User: The target is a flavin reductase like domain-containing protein from Reinekea.

Target sequence: MWRMHVDFTHLAKAEAYRLLTHTVLPRPIAWVLTENENRSYNLAPFSYFNMVSSDPGLLMISVGHKRDGSKKDTWANIERRRRCVVHIASGQHLSAVNETARSLPAEASELVAIDASLIDEPGFDLPRLSACAVAFDCQLYDLHLLGDGPQAVIYLQVKAAYLADELLVNDPTTPDAQALDPLARLGGDDYAQLGTITGLPRPG

Starting nanobody, numbered sequentially: QVQLQESGGGLVQAGGSLRLSCAASGNIFEGSRMGWYRQAPGKEREFVAAIKFDGGTDYADSVKGRFTISRDNAKNTVYLQMNSLKPEDTAVYYCASLNNPYWGQGTQVTVSS

Predicted complex (target, then binder):
Amino acid sequence: MWRMHVDFTHLAKAEAYRLLTHTVLPRPIAWVLTENENRSYNLAPFSYFNMVSSDPGLLMISVGHKRDGSKKDTWANIERRRRCVVHIASGQHLSAVNETARSLPAEASELVAIDASLIDEPGFDLPRLSACAVAFDCQLYDLHLLGDGPQAVIYLQVKAAYLADELLVNDPTTPDAQALDPLARLGGDDYAQLGTITGLPRPG
Amino acid sequence: QVQLQESGGGLVQAGGSLRLSCAASGNIFEGSRMGWYRQAPGKEREFVAAIKFDGGTDYADSVKGRFTISRDNAKNTVYLQMNSLKPEDTAVYYCASLNNPYWGQGTQVTVSS
Repeated sequence: MWRMHVDFTHLAKAEAYRLLTHTVLPRPIAWVLTENENRSYNLAPFSYFNMVSSDPGLLMISVGHKRDGSKKDTWANIERRRRCVVHIASGQHLSAVNETARSLPAEASELVAIDASLIDEPGFDLPRLSACAVAFDCQLYDLHLLGDGPQAVIYLQVKAAYLADELLVNDPTTPDAQALDPLARLGGDDYAQLGTITGLPRPG
Repeated sequence: QVQLQESGGGLVQAGGSLRLSCAASGNIFEGSRMGWYRQAPGKEREFVAAIKFDGGTDYADSVKGRFTISRDNAKNTVYLQMNSLKPEDTAVYYCASLNNPYWGQGTQVTVSS
């Protein structure tokens, strides 16, 4: 029968990746827009993503390299431009999110391959996706290189947020999680959406 | 059919000025960042200038201080005022919507010595 104690000090990189990405679940998806040097836009999804702090408001993404060993465009663009827009992807965006994970030349834009209209949101430095209900106008706060890859952990300070009206219908101060319908990454090729939402008052 | 139409190109002496115009359909123009790119023979297309819907501007280093981008949102039109023109500015100039990657047909600008 199955008994599993896994010692990571002897674990191959691919095995560690598989174990972590199939157990640290569900992972929220940051759908990140950045500006290329030619002023076209790059759009890519990242599931190594979370909030970090409320004061200041911080998000993080962890980004690796392309297969050829160069920095992923999102990483290079954030280092140079120091701004990006982080969107929360919803279930309806599954196909587009998956397509924007494709590796393209630095001057190419994923936006041509998907139905991704952009809007200049008042107060944002870079445009946002019109189809996403949540967008964060972010500024590079800090960047740490970790491990032998290395992996870049990029900390992003939220300067402004766009919230679609449908998120606020029931409560103008609290976005509705079910209306947002966030898309999550699982291991392998799998994604998920919210299942049953259960409210439980905090003890004390 | 969505259209971007450039006009105002031509031949000009070095040190001279030209003003390019780009008429856009309303569905491309509204809420969009608009811009100009240029392409000289045998070279890659390069960024020249962009203007946000709210009026914020961005310029390539090679044109800063000489070129001014502007927009008239009531007319769905973007302008590029080009002053102190140099032979290096010779190129086909393309109007673009940066938010929806549409391109115009281009207008030729030729700067003679």

Reply: Every structure and binding outcome here is computed, and none is measured.

User: The first variant changes the nanobody's lysine 52 to asparagine and asparagine 100 to threonine. Lys52, in CDR2, hydrogen-bonds to the backbone of target Phe124, while Asn100, in CDR3, grazes target residues 116 to 118. What happens?

Reply: Predicted binding is much weaker, and no reliable pose emerges. Asparagine may be too short to replace lysine, though either change could be responsible.

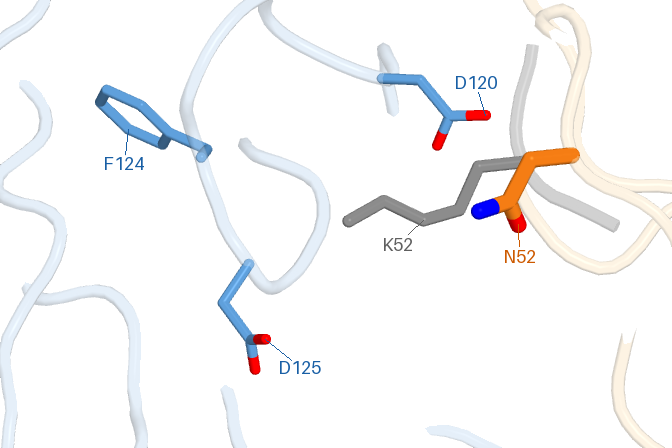
Lysine 52 to asparagine near target Asp120, Phe124 and Asp125, with the old side chain gray, the new orange and target residues blue. These views use one predicted model apiece and draw its polar contacts as dashes; only those that persist from model to model count as bonds in the text.

User: What about lysine 52 to arginine with phenylalanine 53 to tyrosine? Phe53 packs against target Asp120 and hydrogen-bonds to it through its own backbone.

Reply: Predicted binding is essentially unchanged, so the start remains the running best. Arg52 keeps the Phe124 bond and adds a salt bridge to target Asp125, while Tyr53 repeats phenylalanine's contacts. Both preserve the original chemistry, which probably explains the tolerance.

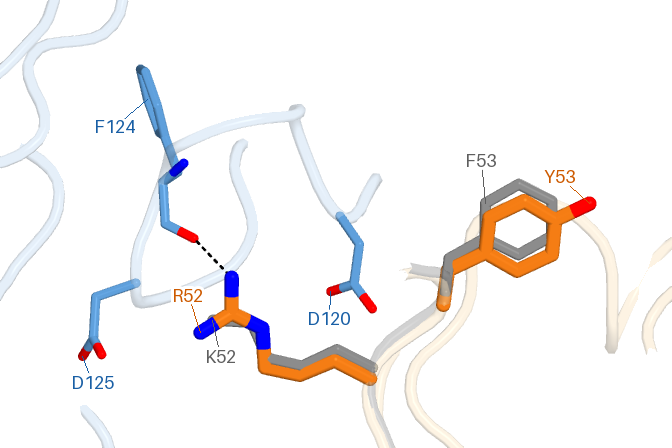
Lysine 52 to arginine and phenylalanine 53 to tyrosine, with target Asp120, Phe124 and Asp125.

User: And glycine 31 to leucine with leucine 98 to alanine? Gly31, in CDR1, shares a backbone hydrogen bond with target Asp120, and Leu98 rests against target Arg39.

Reply: The pair gives far weaker predicted binding and an uncertain placement. Leucine may restrict the loop, or alanine may leave a gap beside Arg39.

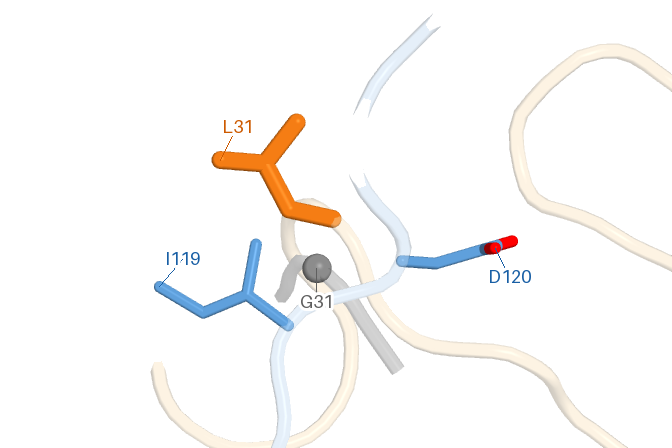
Glycine 31 to leucine, with target Ile119 and Asp120.

User: Take serine 32 to asparagine with arginine 33 to phenylalanine. Ser32 brushes target Asp120. Arg33 forms a salt bridge with that residue, hydrogen-bonds to target Tyr41 and the Asp125 backbone, and lies near the like-charged Arg81.

Reply: Modelled binding is much weaker, with no dependable pose. Phenylalanine's ring cannot replace arginine's polar bonds, a plausible cause that this pair does not isolate.

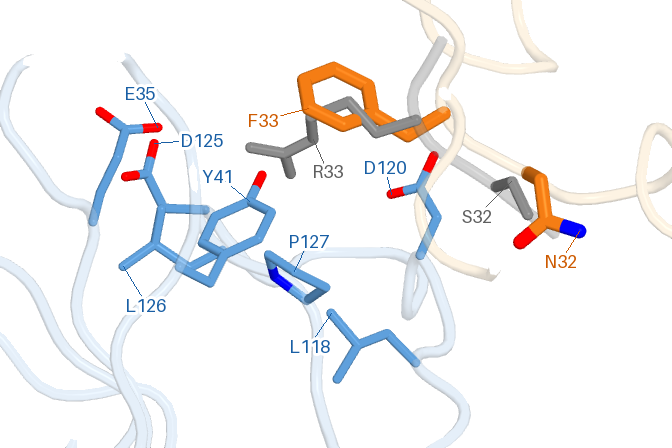
Serine 32 to asparagine and arginine 33 to phenylalanine, with target residues including Tyr41, Asp120 and Asp125.

User: How about lysine 52 to histidine with asparagine 100 to tyrosine, replacing the Phe124 partner and the lightly touching CDR3 residue?

Reply: Binding is predicted to be far weaker, and the complex is unresolved. Histidine lacks lysine's reach and dependable charge, but tyrosine's bulk could also matter.

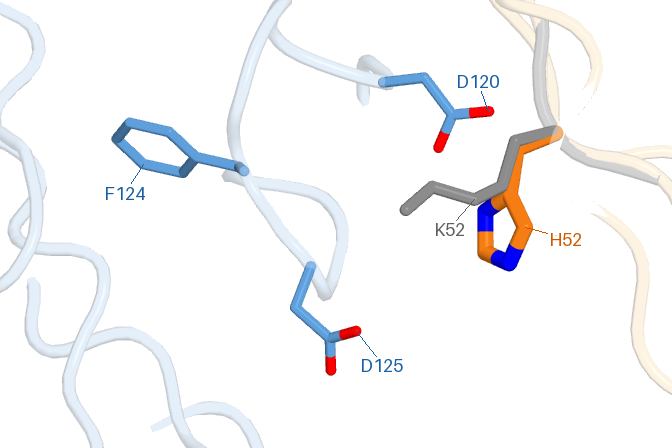
Lysine 52 to histidine, laid onto the earlier design's pose, with target Asp120, Phe124 and Asp125.

User: Suppose we change serine 32 to arginine, at the edge of target Asp120, and lysine 52 to leucine, beside target Phe124.

Reply: Much weaker binding is predicted, without a trustworthy pose. Leucine's side chain cannot hydrogen-bond. Only arginine has been tolerated at 52, suggesting a need for length and positive charge, although every replacement came with a second change.

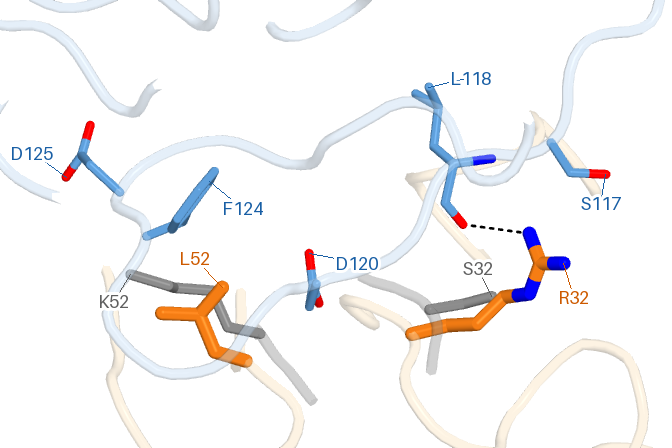
Serine 32 to arginine and lysine 52 to leucine, with target residues including Asp120, Phe124 and Asp125.

User: What does serine 32 to asparagine do alone, given serine's faint contact with target Asp120?

Reply: Predicted binding stays about level, and the start is retained. Asn32 touches Asp120 just as lightly. This points to the loss of the nanobody's Arg33 as the trouble in the earlier pair.

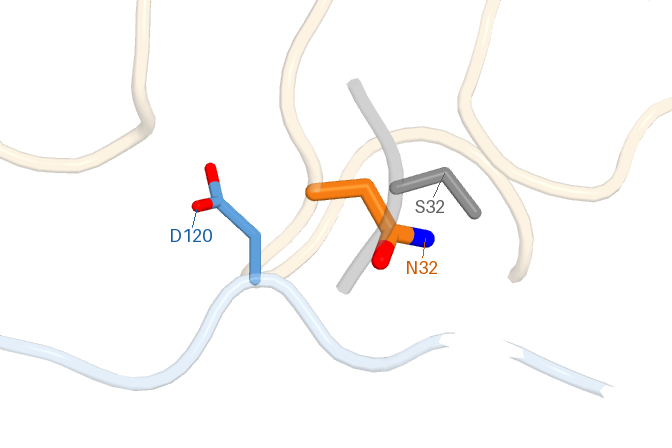
Serine 32 to asparagine, with target Asp120.

User: Consider phenylalanine 53 to tryptophan with asparagine 99 to threonine. Phe53 lies against target Asp120, while Asn99, in CDR3, packs against target Leu118 and hydrogen-bonds to its backbone.

Reply: Predicted binding is stronger, and this becomes the running best. Trp53 keeps the Asp120 contacts. Thr99 gives up the hydrogen bond but touches both Leu118 and target Pro127, and the nanobody's Arg33 now packs against Asp120. Extra packing may help, though neither change can take the credit alone.

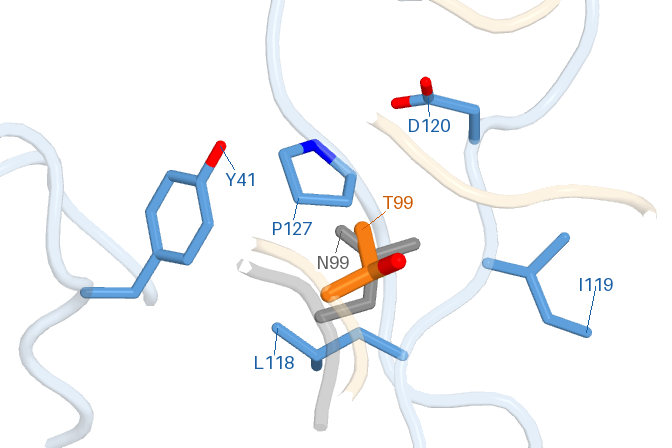
Asparagine 99 to threonine, with target Tyr41, Leu118, Ile119, Asp120 and Pro127.

User: From there, what about threonine 99 to tyrosine, replacing the residue against target Leu118 and Pro127?

Reply: The prediction is stronger binding, so Tyr99 joins the running best. It packs against target Tyr41, Leu118, Ile119, Asp120 and Pro127, hydrogen-bonds to Asp120, and shares a backbone bond with Leu118. The nanobody's Arg33 gains a salt bridge to target Glu35, while Gly31 loses its backbone bond. The ring probably fills a largely nonpolar patch that threonine only partly covers.

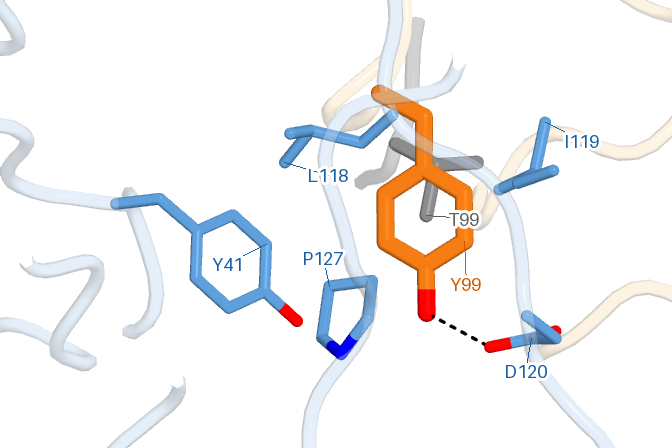
Threonine 99 to tyrosine, with target Tyr41, Leu118, Ile119, Asp120 and Pro127.

User: And glycine 31 to leucine with tyrosine 99 to glutamine? Gly31 now only skims target Asp120, while Tyr99 spans that patch.

Reply: This pair is predicted to bind much more weakly. Leu31 touches target Ile119 and restores the backbone bond to Asp120. Gln99 bonds to the Leu118 backbone but misses Tyr41 and Ile119, and the nanobody's Arg33 trades Glu35 for Asp120. Losing the ring is a likely cause, though Leu31 may contribute.

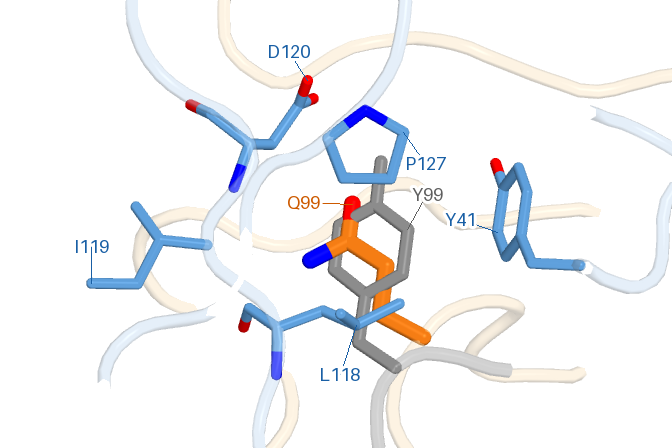
Tyrosine 99 to glutamine, with target Tyr41, Leu118, Ile119, Asp120 and Pro127.

User: What if tyrosine 99 to asparagine restores the original residue in the patch around target Leu118?

Reply: Predicted binding is far weaker than for the running best. Asn99 packs against Leu118 alone, and the nanobody's Arg33 again swaps Glu35 for Asp120. The small amide apparently leaves most of the patch uncovered.

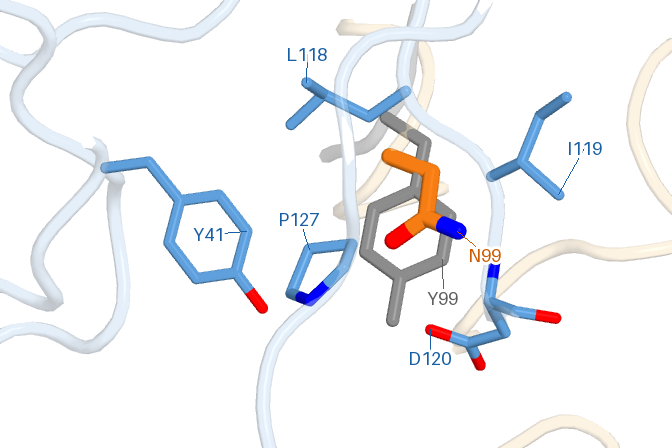
Tyrosine 99 to asparagine, with target Tyr41, Leu118, Ile119, Asp120 and Pro127.

User: How does tyrosine 99 to isoleucine fare, replacing the ring between target Tyr41 and Pro127?

Reply: Expected binding is much weaker, with no settled pose. Hydrophobicity alone seems insufficient, since isoleucine has neither tyrosine's reach nor its hydroxyl.

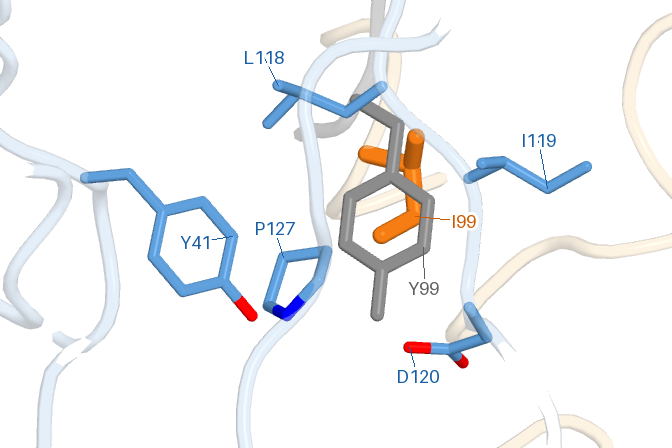
Tyrosine 99 to isoleucine, with target Tyr41, Leu118, Ile119, Asp120 and Pro127.

User: And tyrosine 99 to glutamate, where tyrosine hydrogen-bonds to target Asp120?

Reply: That gives far weaker predicted binding. Glu99 touches target Leu118 and Pro127 but brings a negative charge close to Asp120. Repulsion probably compounds the lost packing.

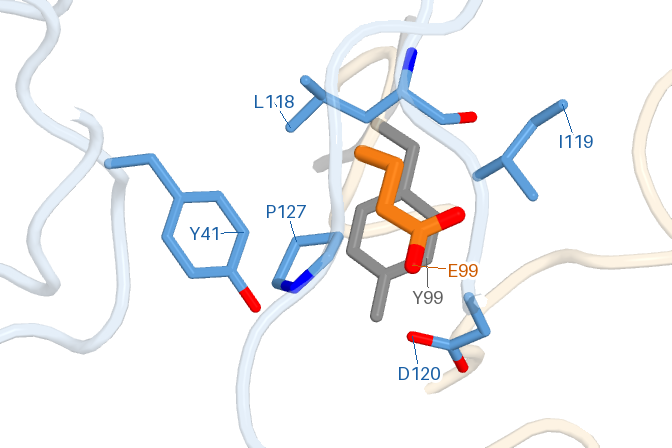
Tyrosine 99 to glutamate, with target Tyr41, Leu118, Ile119, Asp120 and Pro127.

User: What about serine 32 to asparagine with tyrosine 59 to arginine? Ser32 now has no consistent target contact, and Tyr59, in CDR2, grazes target Arg39.

Reply: Binding is predicted to be stronger, and both changes enter the running best. Neither new residue adds a contact. Elsewhere, the nanobody's Leu98 packs against Arg39, Asp58 nears the like-charged target Glu35, and Tyr99 loses its backbone bond. These contacts do not clearly explain the gain.

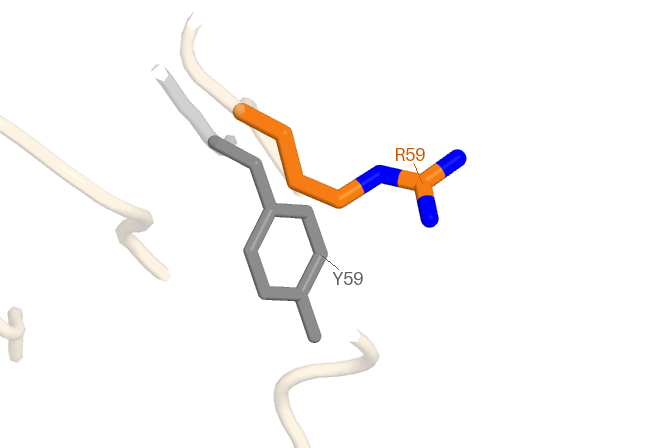
Tyrosine 59 to arginine, with no target residue close enough to be drawn.

User: Take leucine 98 to isoleucine, at the position resting on target Arg39.

Reply: Predicted binding becomes much weaker. Ile98 packs against target Tyr41 instead. The two side chains are equal in size, so isoleucine's branching nearer the backbone probably spoils the fit against Arg39.

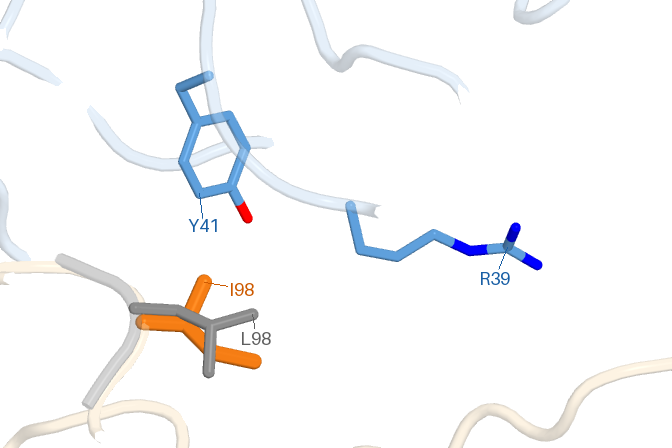
Leucine 98 to isoleucine, with target Arg39 and Tyr41.

User: And arginine 33 to threonine? Arg33 has a salt bridge to target Glu35 and a hydrogen bond to target Tyr41.

Reply: The model predicts far weaker binding. Thr33 makes no lasting contact, and the nanobody's Lys52 loses its hydrogen bond, by now to the backbone of target Asp125. As the phenylalanine variant suggests, this position seems to need a long, positive hydrogen-bond donor.

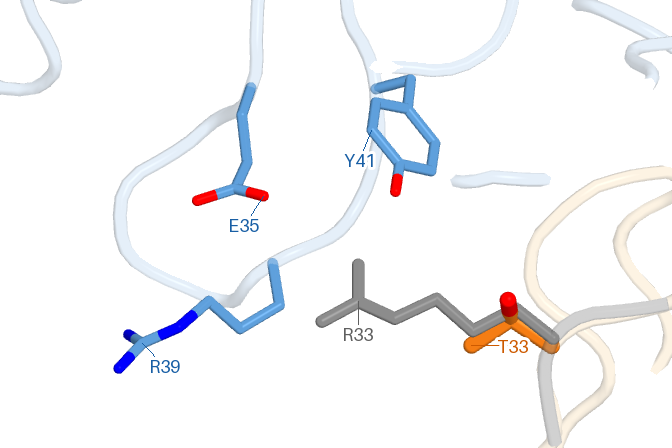
Arginine 33 to threonine, with target Glu35, Arg39 and Tyr41.

User: What about aspartate 58 to methionine with tyrosine 99 to arginine? Asp58 forms a salt bridge with target Arg39 near Glu35, and Tyr99 covers the Leu118 patch.

Reply: Predicted binding is much weaker, and no convincing pose forms. Methionine cannot keep the salt bridge, and arginine puts a charge on a largely nonpolar surface. Either could be responsible.

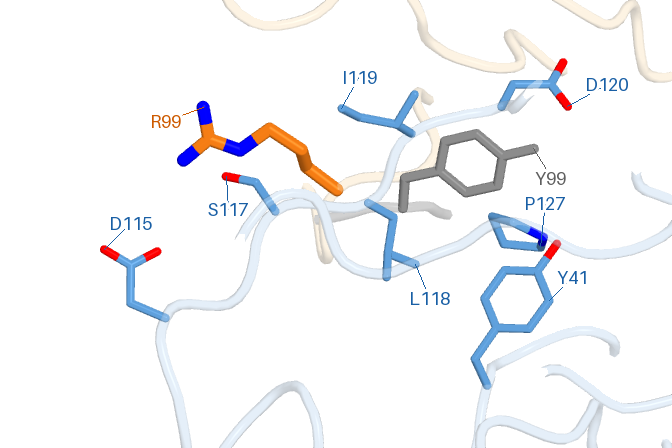
Tyrosine 99 to arginine, with target residues including Tyr41, Leu118, Asp120 and Pro127.

User: Which design is best overall, and what does this target want?

Reply: The best carries serine 32 to asparagine, phenylalanine 53 to tryptophan, tyrosine 59 to arginine and asparagine 99 to tyrosine. Its predicted binding is far stronger than the start's, with a confidently modelled interface.

Its sequence is: QVQLQESGGGLVQAGGSLRLSCAASGNIFEGNRMGWYRQAPGKEREFVAAIKWDGGTDRADSVKGRFTISRDNAKNTVYLQMNSLKPEDTAVYYCASLYNPYWGQGTQVTVSS

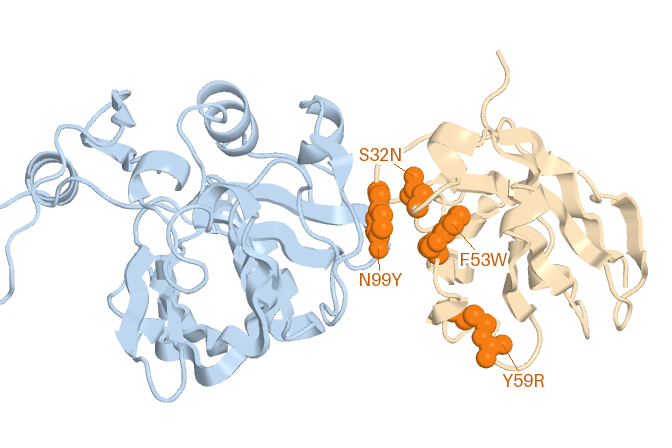
The whole final complex, with the target pale blue, the nanobody pale orange and side chains that differ from the start as orange spheres.

The predictions favor tyrosine at nanobody position 99, covering target Tyr41, Leu118, Ile119 and Pro127 and hydrogen-bonding to Asp120. They favor arginine at 33 for target Glu35 and Tyr41, leucine at 98 against target Arg39, and probably a long, positive side chain at 52 for the target backbone around Phe124 and Asp125.

Nanobody Asp58 pairs with Arg39, while framework Tyr37 and Phe47 meet the target around Asn38, though none is tested alone. Trp53, Asn32 and Arg59 arrive in paired changes, so their individual worth is uncertain.

The predictions argue against small, aliphatic or charged replacements for the nanobody's Tyr99, isoleucine at 98, and giving up the long, positive side chains at 33 and 52.